A binder for this site has to cover a patch of aliphatic and aromatic side chains while accommodating the acidic and basic residues around it. The site belongs to a bacterial toxin of the RelE/ParE family, part of a type II toxin-antitoxin system.

Target sequence: MIRKIISYKENFVSFYRKQNEKIQEKIEYAFDLVRYEKQVPKKFFKYLENTNGIYEIRVITTFKSIRILCFFDKGQLVVLTNCFIKKTQKTPKKEIKLAEKLKKEYLTEKYGGK

Starting design, a 69-residue minibinder: DLSGPTQVDVLRALRSARRGARKYGERGELSAEEVRELREAIRVLRAVRDPRALEPAIRATERLVAKYE

The two are predicted to dock like this:
């Protein structure tokens, strides 16, 4: 394992619990690629250009396209933020802004002393 | 070695235990003791809030499910 995945707050956990077992299986497949693969195919894991370090874990199933936004803490720790079902071609700006806000909150909470 | 399980790891283990109990239990492939072990793992994984306390339940689930995968 070369990367560890954690969740910040309840966004991912709440989303995951609402998904059926088949969707959860596909999420776990994508997570194992992130955990173990030195080079994760862009079909599954992609940096979002023009963001403050927001990556997207991509889970495409027969009926829906799931996006899980995340960022790196100290290189190999992947921190999950918000998730959504993609209904358009572009990642919505509001989801990116929320992920960036959650990233800032996480880093302030963990590394902000004063 | 990565220290301790996370909440993400607990979600994976809980899914695996539930799937294993259903899939292999319905096929009659699990012993009565293995069924009890998976059910106990499910109970513990749901009841305990600290993911770090759940490593034994996670490992037991992985060992049992891997045997039949």
């Amino acid at each position: 394992m070369i990367r560890k995945i954690i969740s910040y707050k309840e966004n991912f956990v709440s989303f995951y619990r609402k998904q059926n077992e088949k969707i959860q299986e596909k999420i776990e497949y994508a997570f194992d690629l992130v955990r173990y693969e030195k080079q994760v195919p862009k079909k599954f894991f992609k940096y979002l250009e023009n963001t403050n370090g927001i990556y997207e874990i991509r889970v495409i199933t027969t009926f829906k396209s799931i996006r899980i936004l995340c960022f790196f803490d100290k290189g190999q720790l992947v921190v999950l933020t918000n998730c959504f079902i993609k209904k358009t071609q572009k990642t919505p700006k509001k989801e990116i802004k929320l992920a960036e806000k959650l990233k800032k909150e996480y880093l302030t909470e963990k590394y902000g002393g004063k | 070695d990565l220290s301790g399980p996370t909440q993400v790891d607990v979600l994976r283990a809980l899914r695996s235990a539930r799937r294993g109990a259903r899939k292999y239990g319905e096929r009659g492939e699990l012993s009565a003791e293995e069924v009890r072990e998976l059910r106990e793992a499910i109970r513990v994984l749901r009841a305990v809030r600290d993911p770090r306390a759940l490593e034994p339940a996670i490992r037991a689930t992985e060992r049992l499910v891997a045997k039949y995968e």

The structures and binding changes described here are computational predictions, not experimental observations.

At the start, the binder's first helix laid V8 against target I5, I6, F12 and F31, and L11 against target F12, V13, Y16 and R17. Binder D9, R12, R15 and R22 formed salt bridges with target R35, D32, E25 and E21, respectively, while the N-terminal loop ran along the target strand around K4. Each step mutated the best design so far and was compared with it.

## Step 1: Position 14

The first mutation was L to E at position 14, in the first helix, where the leucine had no steady contact with the target. Predicted binding was stronger, and E14 was carried forward. The glutamate formed a salt bridge with target R17, binder R46 came to lie against that same arginine, and binder R12 gained a bridge to target E28. The carboxylate probably helped by giving R17 a counter-charge.

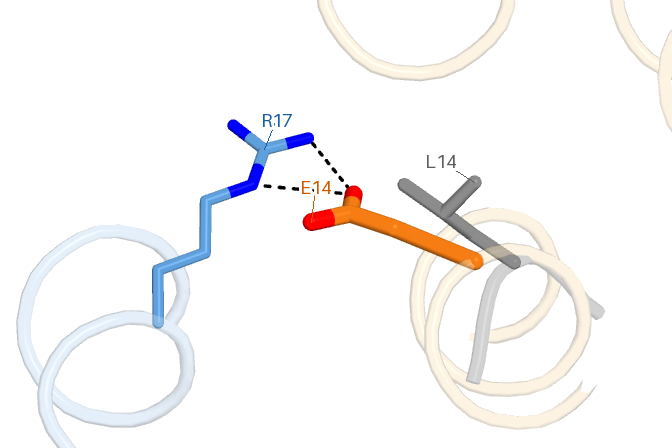
L to E at position 14 beside target R17, with the old side chain gray, the new one orange and the target blue. These views use one predicted model apiece and draw its polar contacts as dashes; the text goes by what most predictions agree on, which may be fewer bonds.

## Step 2: Positions 8 and 14

V to L at position 8 came with E to Q at position 14. The valine had rested on target I5, I6, S7 and F31, and the glutamate had paired with R17. The result was a predicted loss, and neither was kept. L8 reached target F12 and L80 but left S7 and F31, while Q14 only grazed R17. Hydrogen bonds from the binder's loop to the target strand disappeared, as did the bridge from binder D9 to target R35. Extra bulk, lost charge or both could be responsible.

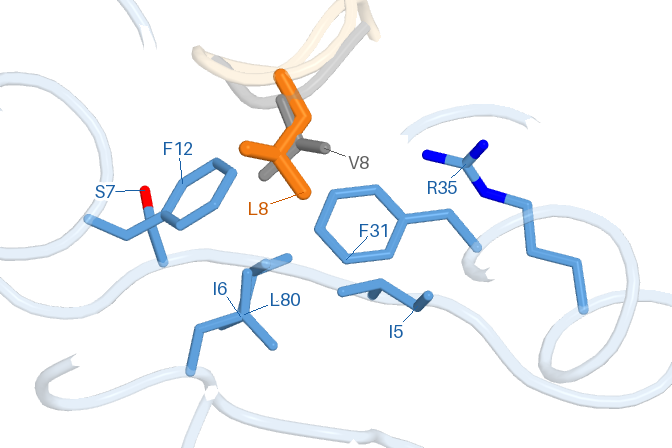
V to L at position 8 among target I5, I6, S7, F12, F31 and L80.

## Step 3: Positions 2, 11 and 14

This step combined L to F at position 2, L to M at position 11 and E to R at position 14. In the loop, L2 had touched target I2, R3 and K4; L11 had covered target F12, V13, Y16 and R17, the partner of binder E14. Predicted binding was much weaker, and the variant was dropped. F2 added target Q76, but M11, R14 and binder R46 all lost hold of R17. Placing an arginine opposite an arginine plausibly contributed, although its effect was not isolated.

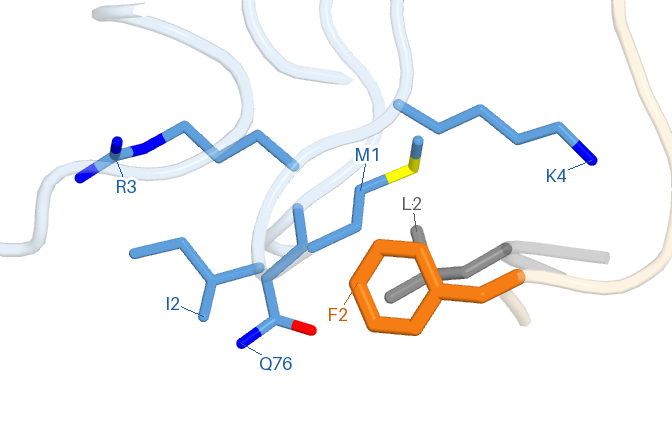
L to F at position 2 with target I2, R3, K4 and Q76.

## Step 4: Positions 6 and 14

Next came T to F at position 6 and E to P at position 14. The loop threonine had touched target K4 and I6 and hydrogen-bonded to the I5 backbone, while E14 held target R17. The variant was predicted to bind far worse and was discarded. It could not be placed reliably on the target, leaving only chemistry to suggest reasons: phenylalanine has no hydroxyl, and proline both removes the charge and tends to break a helix.

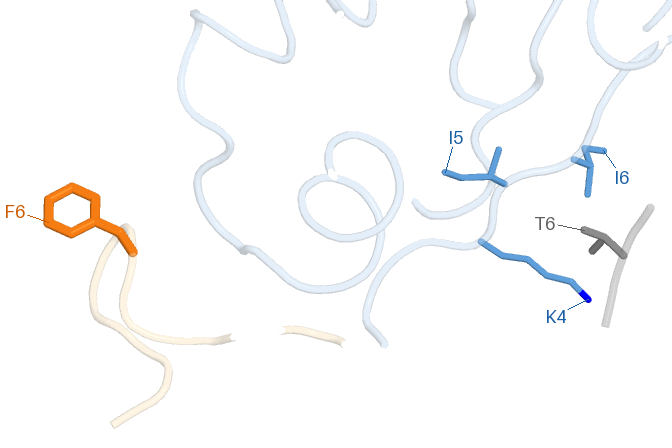
T to F at position 6, overlaid on the earlier design's pose, near target K4, I5 and I6.

## Step 5: Positions 2 and 12

L to F at position 2 returned, now with R to Q at position 12. L2 had lain along target I2, R3 and K4, and R12, in the first helix, had bridged target E28 and D32 close to R35. Predicted binding weakened, so the step 1 design stood. F2 contacted only target K4, including through a backbone hydrogen bond, and Q12 leaned on E28 with no salt bridge. Losing a positive charge opposite those acids is a likely cause, though the phenylalanine may have shared in it.

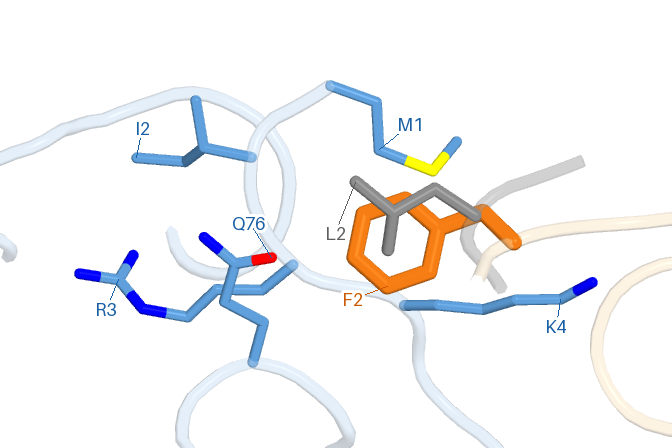
L to F at position 2 beside target M1 through K4 and Q76.

## Step 6: Positions 7, 19 and 62

The mutations were Q to I at position 7 and R to E at position 19, in the first helix, and E to Y at position 62, in the third. Neither Q7 nor E62 had a steady target contact in the best design so far, and R19 only brushed target E21. Together they gave a predicted gain, and all three were retained.

I7 settled onto target I6, S7 and V13, and binder L11 gained a backbone hydrogen bond with target Y16, though binder T6 and V8 let go of I6. Y62 made no lasting contact, and E19 sat near the like charges of target E21 and E25. The isoleucine's nonpolar packing is the most plausible benefit, but it was never tested alone.

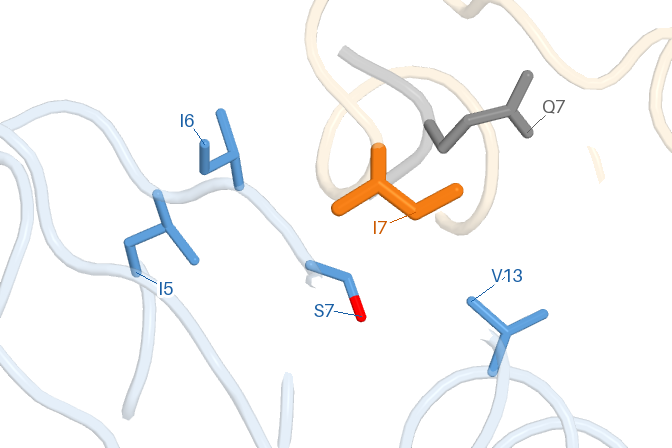
Q to I at position 7 with target I5, I6, S7 and V13.

## Step 7: Positions 11 and 46

L to V at position 11 was paired with R to D at position 46, in the second helix. L11 had packed against target F12, V13 and Y16, and R46 against target R17. A large predicted loss ruled the pair out. V11 no longer reached F12 or hydrogen-bonded to Y16, D46 hardly met R17, and binder R15 lost its bridge to target E25. Valine may be too short for this patch, and the aspartate, though opposite in charge to R17, produced no salt bridge.

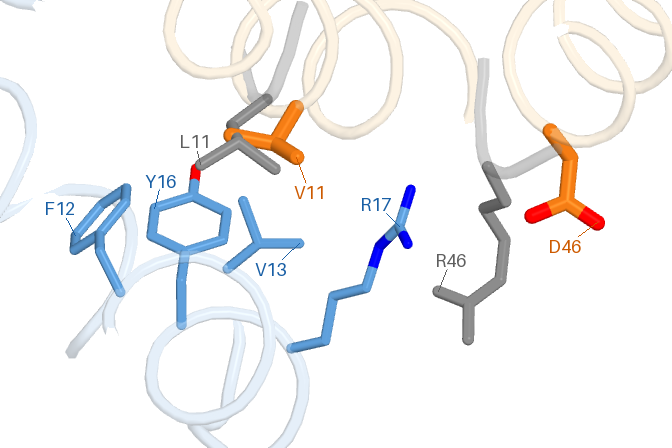
L to V at position 11 and R to D at position 46, with target F12, V13, Y16 and R17.

## Step 8: Position 12

R to K at position 12 replaced an arginine that bridged target E28 and D32 and hydrogen-bonded to the E28 backbone. Predicted binding was essentially unchanged, and the arginine stayed. The lysine kept the D32 bridge and still lay against E28, without the polar bonds to it. A long cationic side chain that reaches D32 therefore seems sufficient.

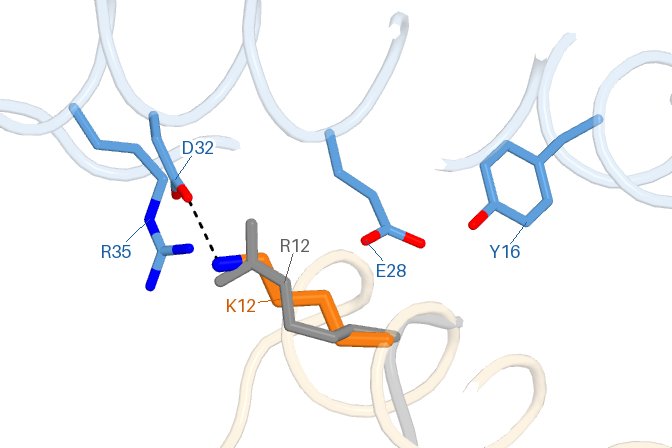
R to K at position 12 among target Y16, E28, D32 and R35.

## Step 9: Position 14

E to D at position 14 took one methylene out of the side chain paired with target R17. This design was predicted to bind much worse and was set aside. D14 had no stable contact with the target. Since the charge was the same, reach probably matters, and aspartate's lower helix propensity may have added to the cost.

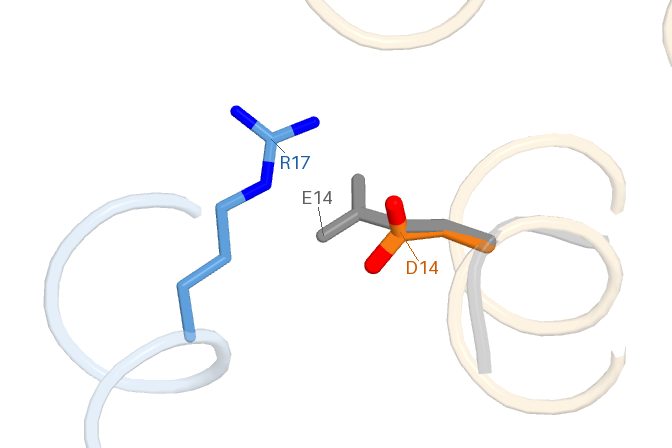
E to D at position 14 beside target R17.

## Step 10: Position 15

R to H at position 15 changed a first-helix arginine that stretched across target E21, Q24, E25 and E28, forming salt bridges with E25 and E28. Predicted binding was weaker, and R15 remained. Histidine touched the same residues and hydrogen-bonded to E28, but the bridges were gone. A mostly neutral ring is presumably a poorer match for so acidic a surface.

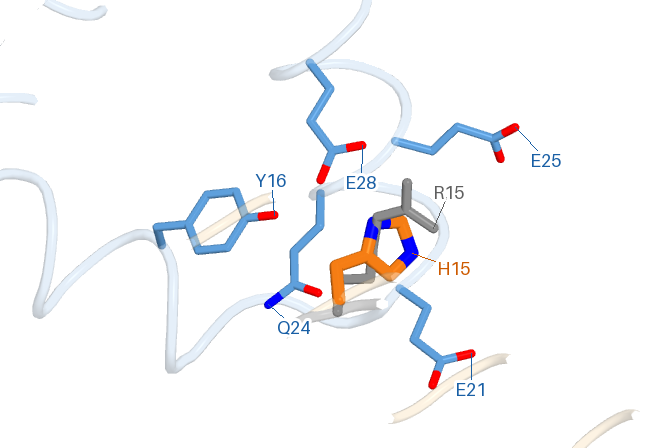
R to H at position 15 with target E21, Q24, E25 and E28.

## Step 11: Position 8

The next mutation was V to E at position 8, where the valine now touched target I5, F31 and R35. The predicted loss was large, and valine was retained. No dependable bound arrangement emerged. Despite the nearby R35, a carboxylate would probably have to shed water against I5 and F31 with little compensation.

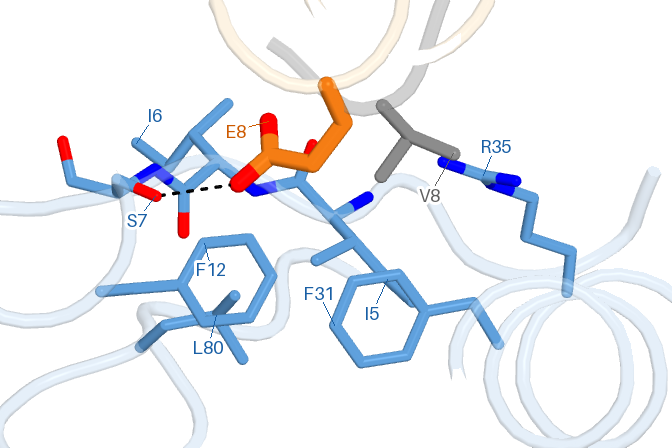
V to E at position 8 amid target I5, I6, F12, F31 and R35.

## Step 12: Positions 11, 14 and 19

This step joined L to M at position 11, E to N at position 14 and E to Y at position 19. L11 had covered target F12, V13 and Y16, E14 had bridged R17, and E19 had rested on E21. Predicted binding was far weaker, and none of the mutations survived. The complex was too uncertain to read contacts from. Asparagine lacks both the length and the charge of glutamate, which makes it a suspect without clearing the others.

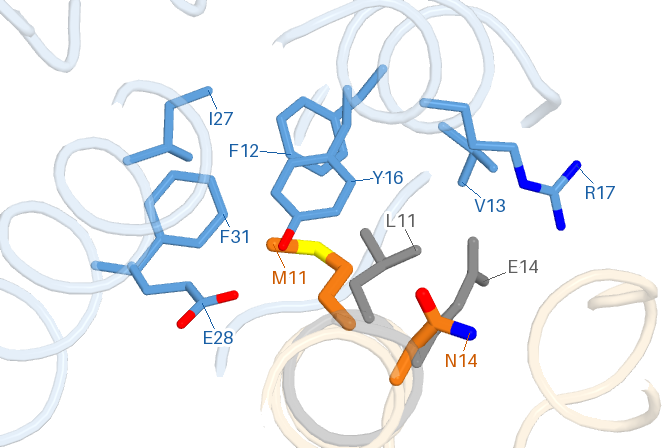
L to M at position 11 and E to N at position 14, near target F12, V13, Y16 and R17.

## Step 13: Position 2

L to Y at position 2 altered a loop residue that touched target K4 and L77 and made a backbone hydrogen bond with K4. The variant was predicted to bind about equally well, and leucine stayed. Tyrosine preserved those contacts and added target I6, while binder T6 slipped off K4. The position may be tolerant because a backbone hydrogen bond needs no particular side chain.

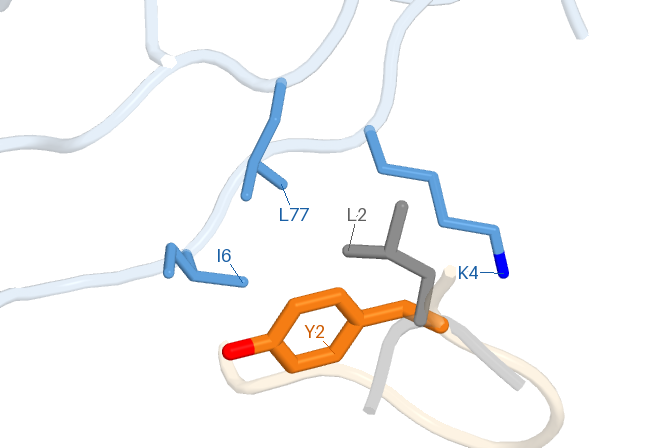
L to Y at position 2 with target K4, I6 and L77.

## Step 14: Position 11

L to F at position 11 put an aromatic ring where leucine met target F12, V13 and Y16. It brought a large predicted loss and was not adopted. The binder had no convincing placement on the target. The rigid ring may simply not fit; given the valine and methionine variants, leucine's particular shape seems to count for more than hydrophobicity alone.

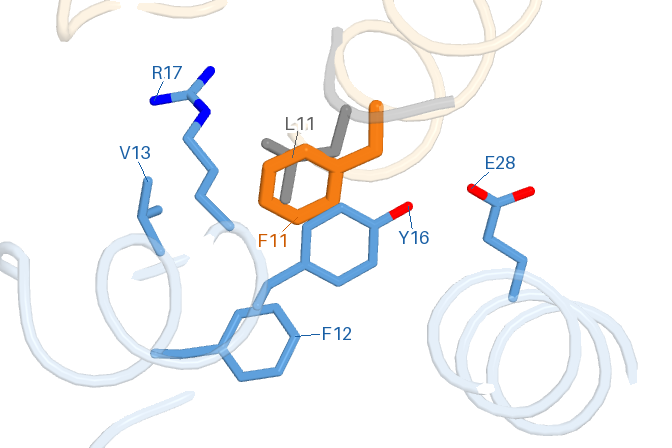
L to F at position 11 among target F12, V13, Y16, R17 and E28.

## Step 15: Positions 2, 12 and 15

Here L to F at position 2 accompanied R to A at position 12 and R to M at position 15. L2 had touched target K4 and L77, and the arginines had between them bridged target E25, E28 and D32. The combination was predicted to bind much worse and was dropped. F2 held on to K4, A12 scarcely reached E28, and M15 lay over target Q24, E25 and E28 without salt bridges. Binder I7 also lost target I6 and S7. Stripping these counter-charges from the acidic helix probably explains much of the loss.

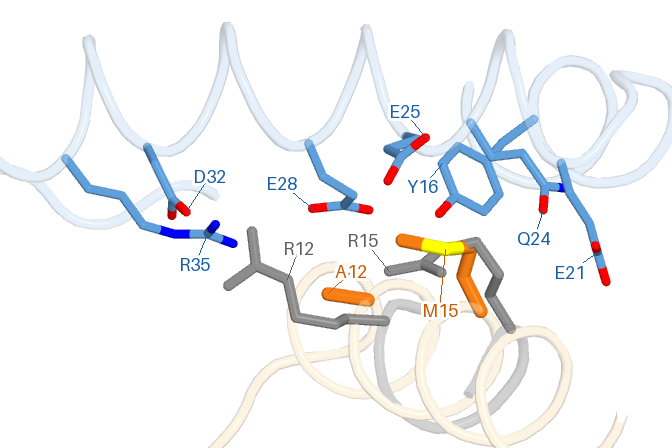
R to M at position 15 and R to A at position 12, with target Q24, E25, E28 and D32.

## Step 16: Positions 20 and 45

G to A at position 20, in the first helix, came with L to F at position 45, in the second. The glycine had no steady target contact, and the leucine only skimmed target R17. Predicted binding was stronger, and both were carried forward. F45 made a backbone hydrogen bond with R17, while A20 stayed off the target. The ring cannot make that bond itself, so the benefit may be indirect: alanine could steady its helix, or phenylalanine could adjust the binder's internal packing.

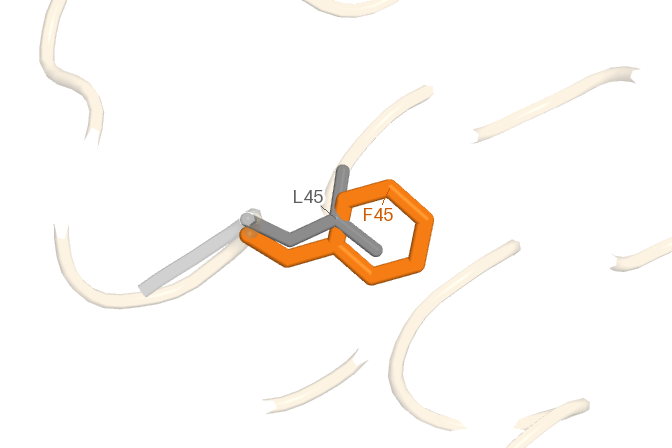
L to F at position 45, with no target residue near enough to be drawn.

## Step 17: Positions 21 and 48

A to L at position 21, in the first helix, and V to A at position 48, in a loop, changed residues without regular target contacts. Predicted binding stayed level, and neither was kept. The new side chains also remained clear of the target, which probably accounts for the indifference, although binder T6 regained contact with target I6.

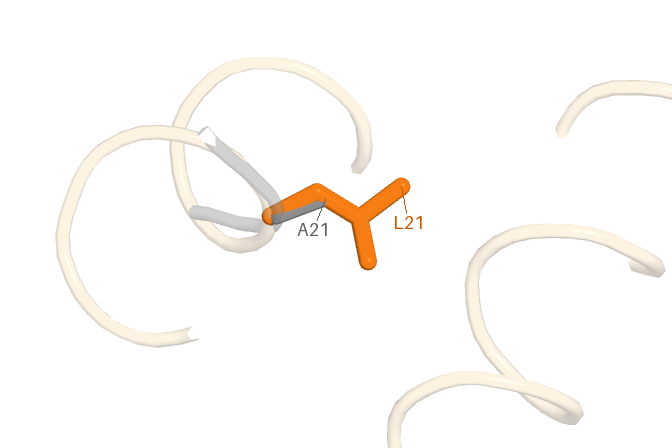
A to L at position 21, with no target residue within drawing distance.

## Step 18: Positions 6, 9 and 14

The mutations were T to D at position 6, D to R at position 9 and E to Y at position 14. T6 had touched target K4, while D9 and E14 had bridged target R35 and R17. The outcome was a predicted loss, and the variant was rejected. The binder shifted on the target and its loop contacts rearranged. D6 took over the R35 bridge and hydrogen-bonded to the target I5 backbone, R9 found no steady partner, and Y14 lay against target Y16 and R17. These replacements apparently did not make up for the original charge pairs.

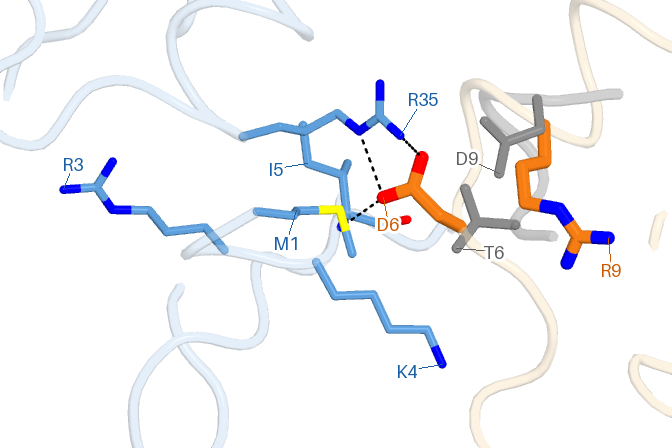
T to D at position 6 and D to R at position 9, with target R3, K4, I5 and R35.

## The resulting design

The best design overall came from step 16: DLSGPTIVDVLRAERSAREAARKYGERGELSAEEVRELREAIRVFRAVRDPRALEPAIRATYRLVAKYE

It differed from the start by I7, E14, E19, A20, F45 and Y62. Its predicted binding was much stronger than the starting design's, and its interface was modelled with confidence.

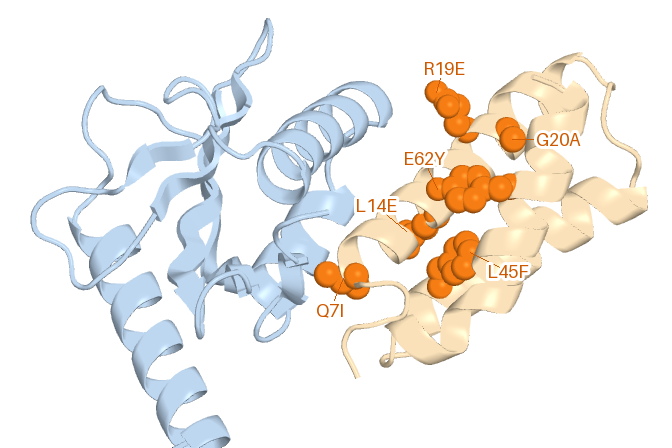
The whole final complex, with the target pale blue, the binder pale orange and side chains that differ from the start as orange spheres.

## What this target wants

The predictions favor a helix with a compact aliphatic center: binder I7 on target I6 and V13, V8 on target I5 and F31, and L11 on target F12, V13 and Y16. Around it they favor charges with enough reach, namely glutamate at position 14 for target R17, arginine or lysine at 12 for target D32, and arginine at 15 for the acidic surface around target E28. Binder D9 and R22 add bridges to target R35 and E21, though neither was tested alone. Position 2 accepts leucine or tyrosine, and A20 and F45 are supported only as a pair.

The predictions argue most directly against glutamate at position 8, phenylalanine at 11, the shorter acid at 14 and histidine at 15. Combined mutations also cast doubt on other replacements for L11, on any residue but glutamate at 14, and on a neutral side chain at 12.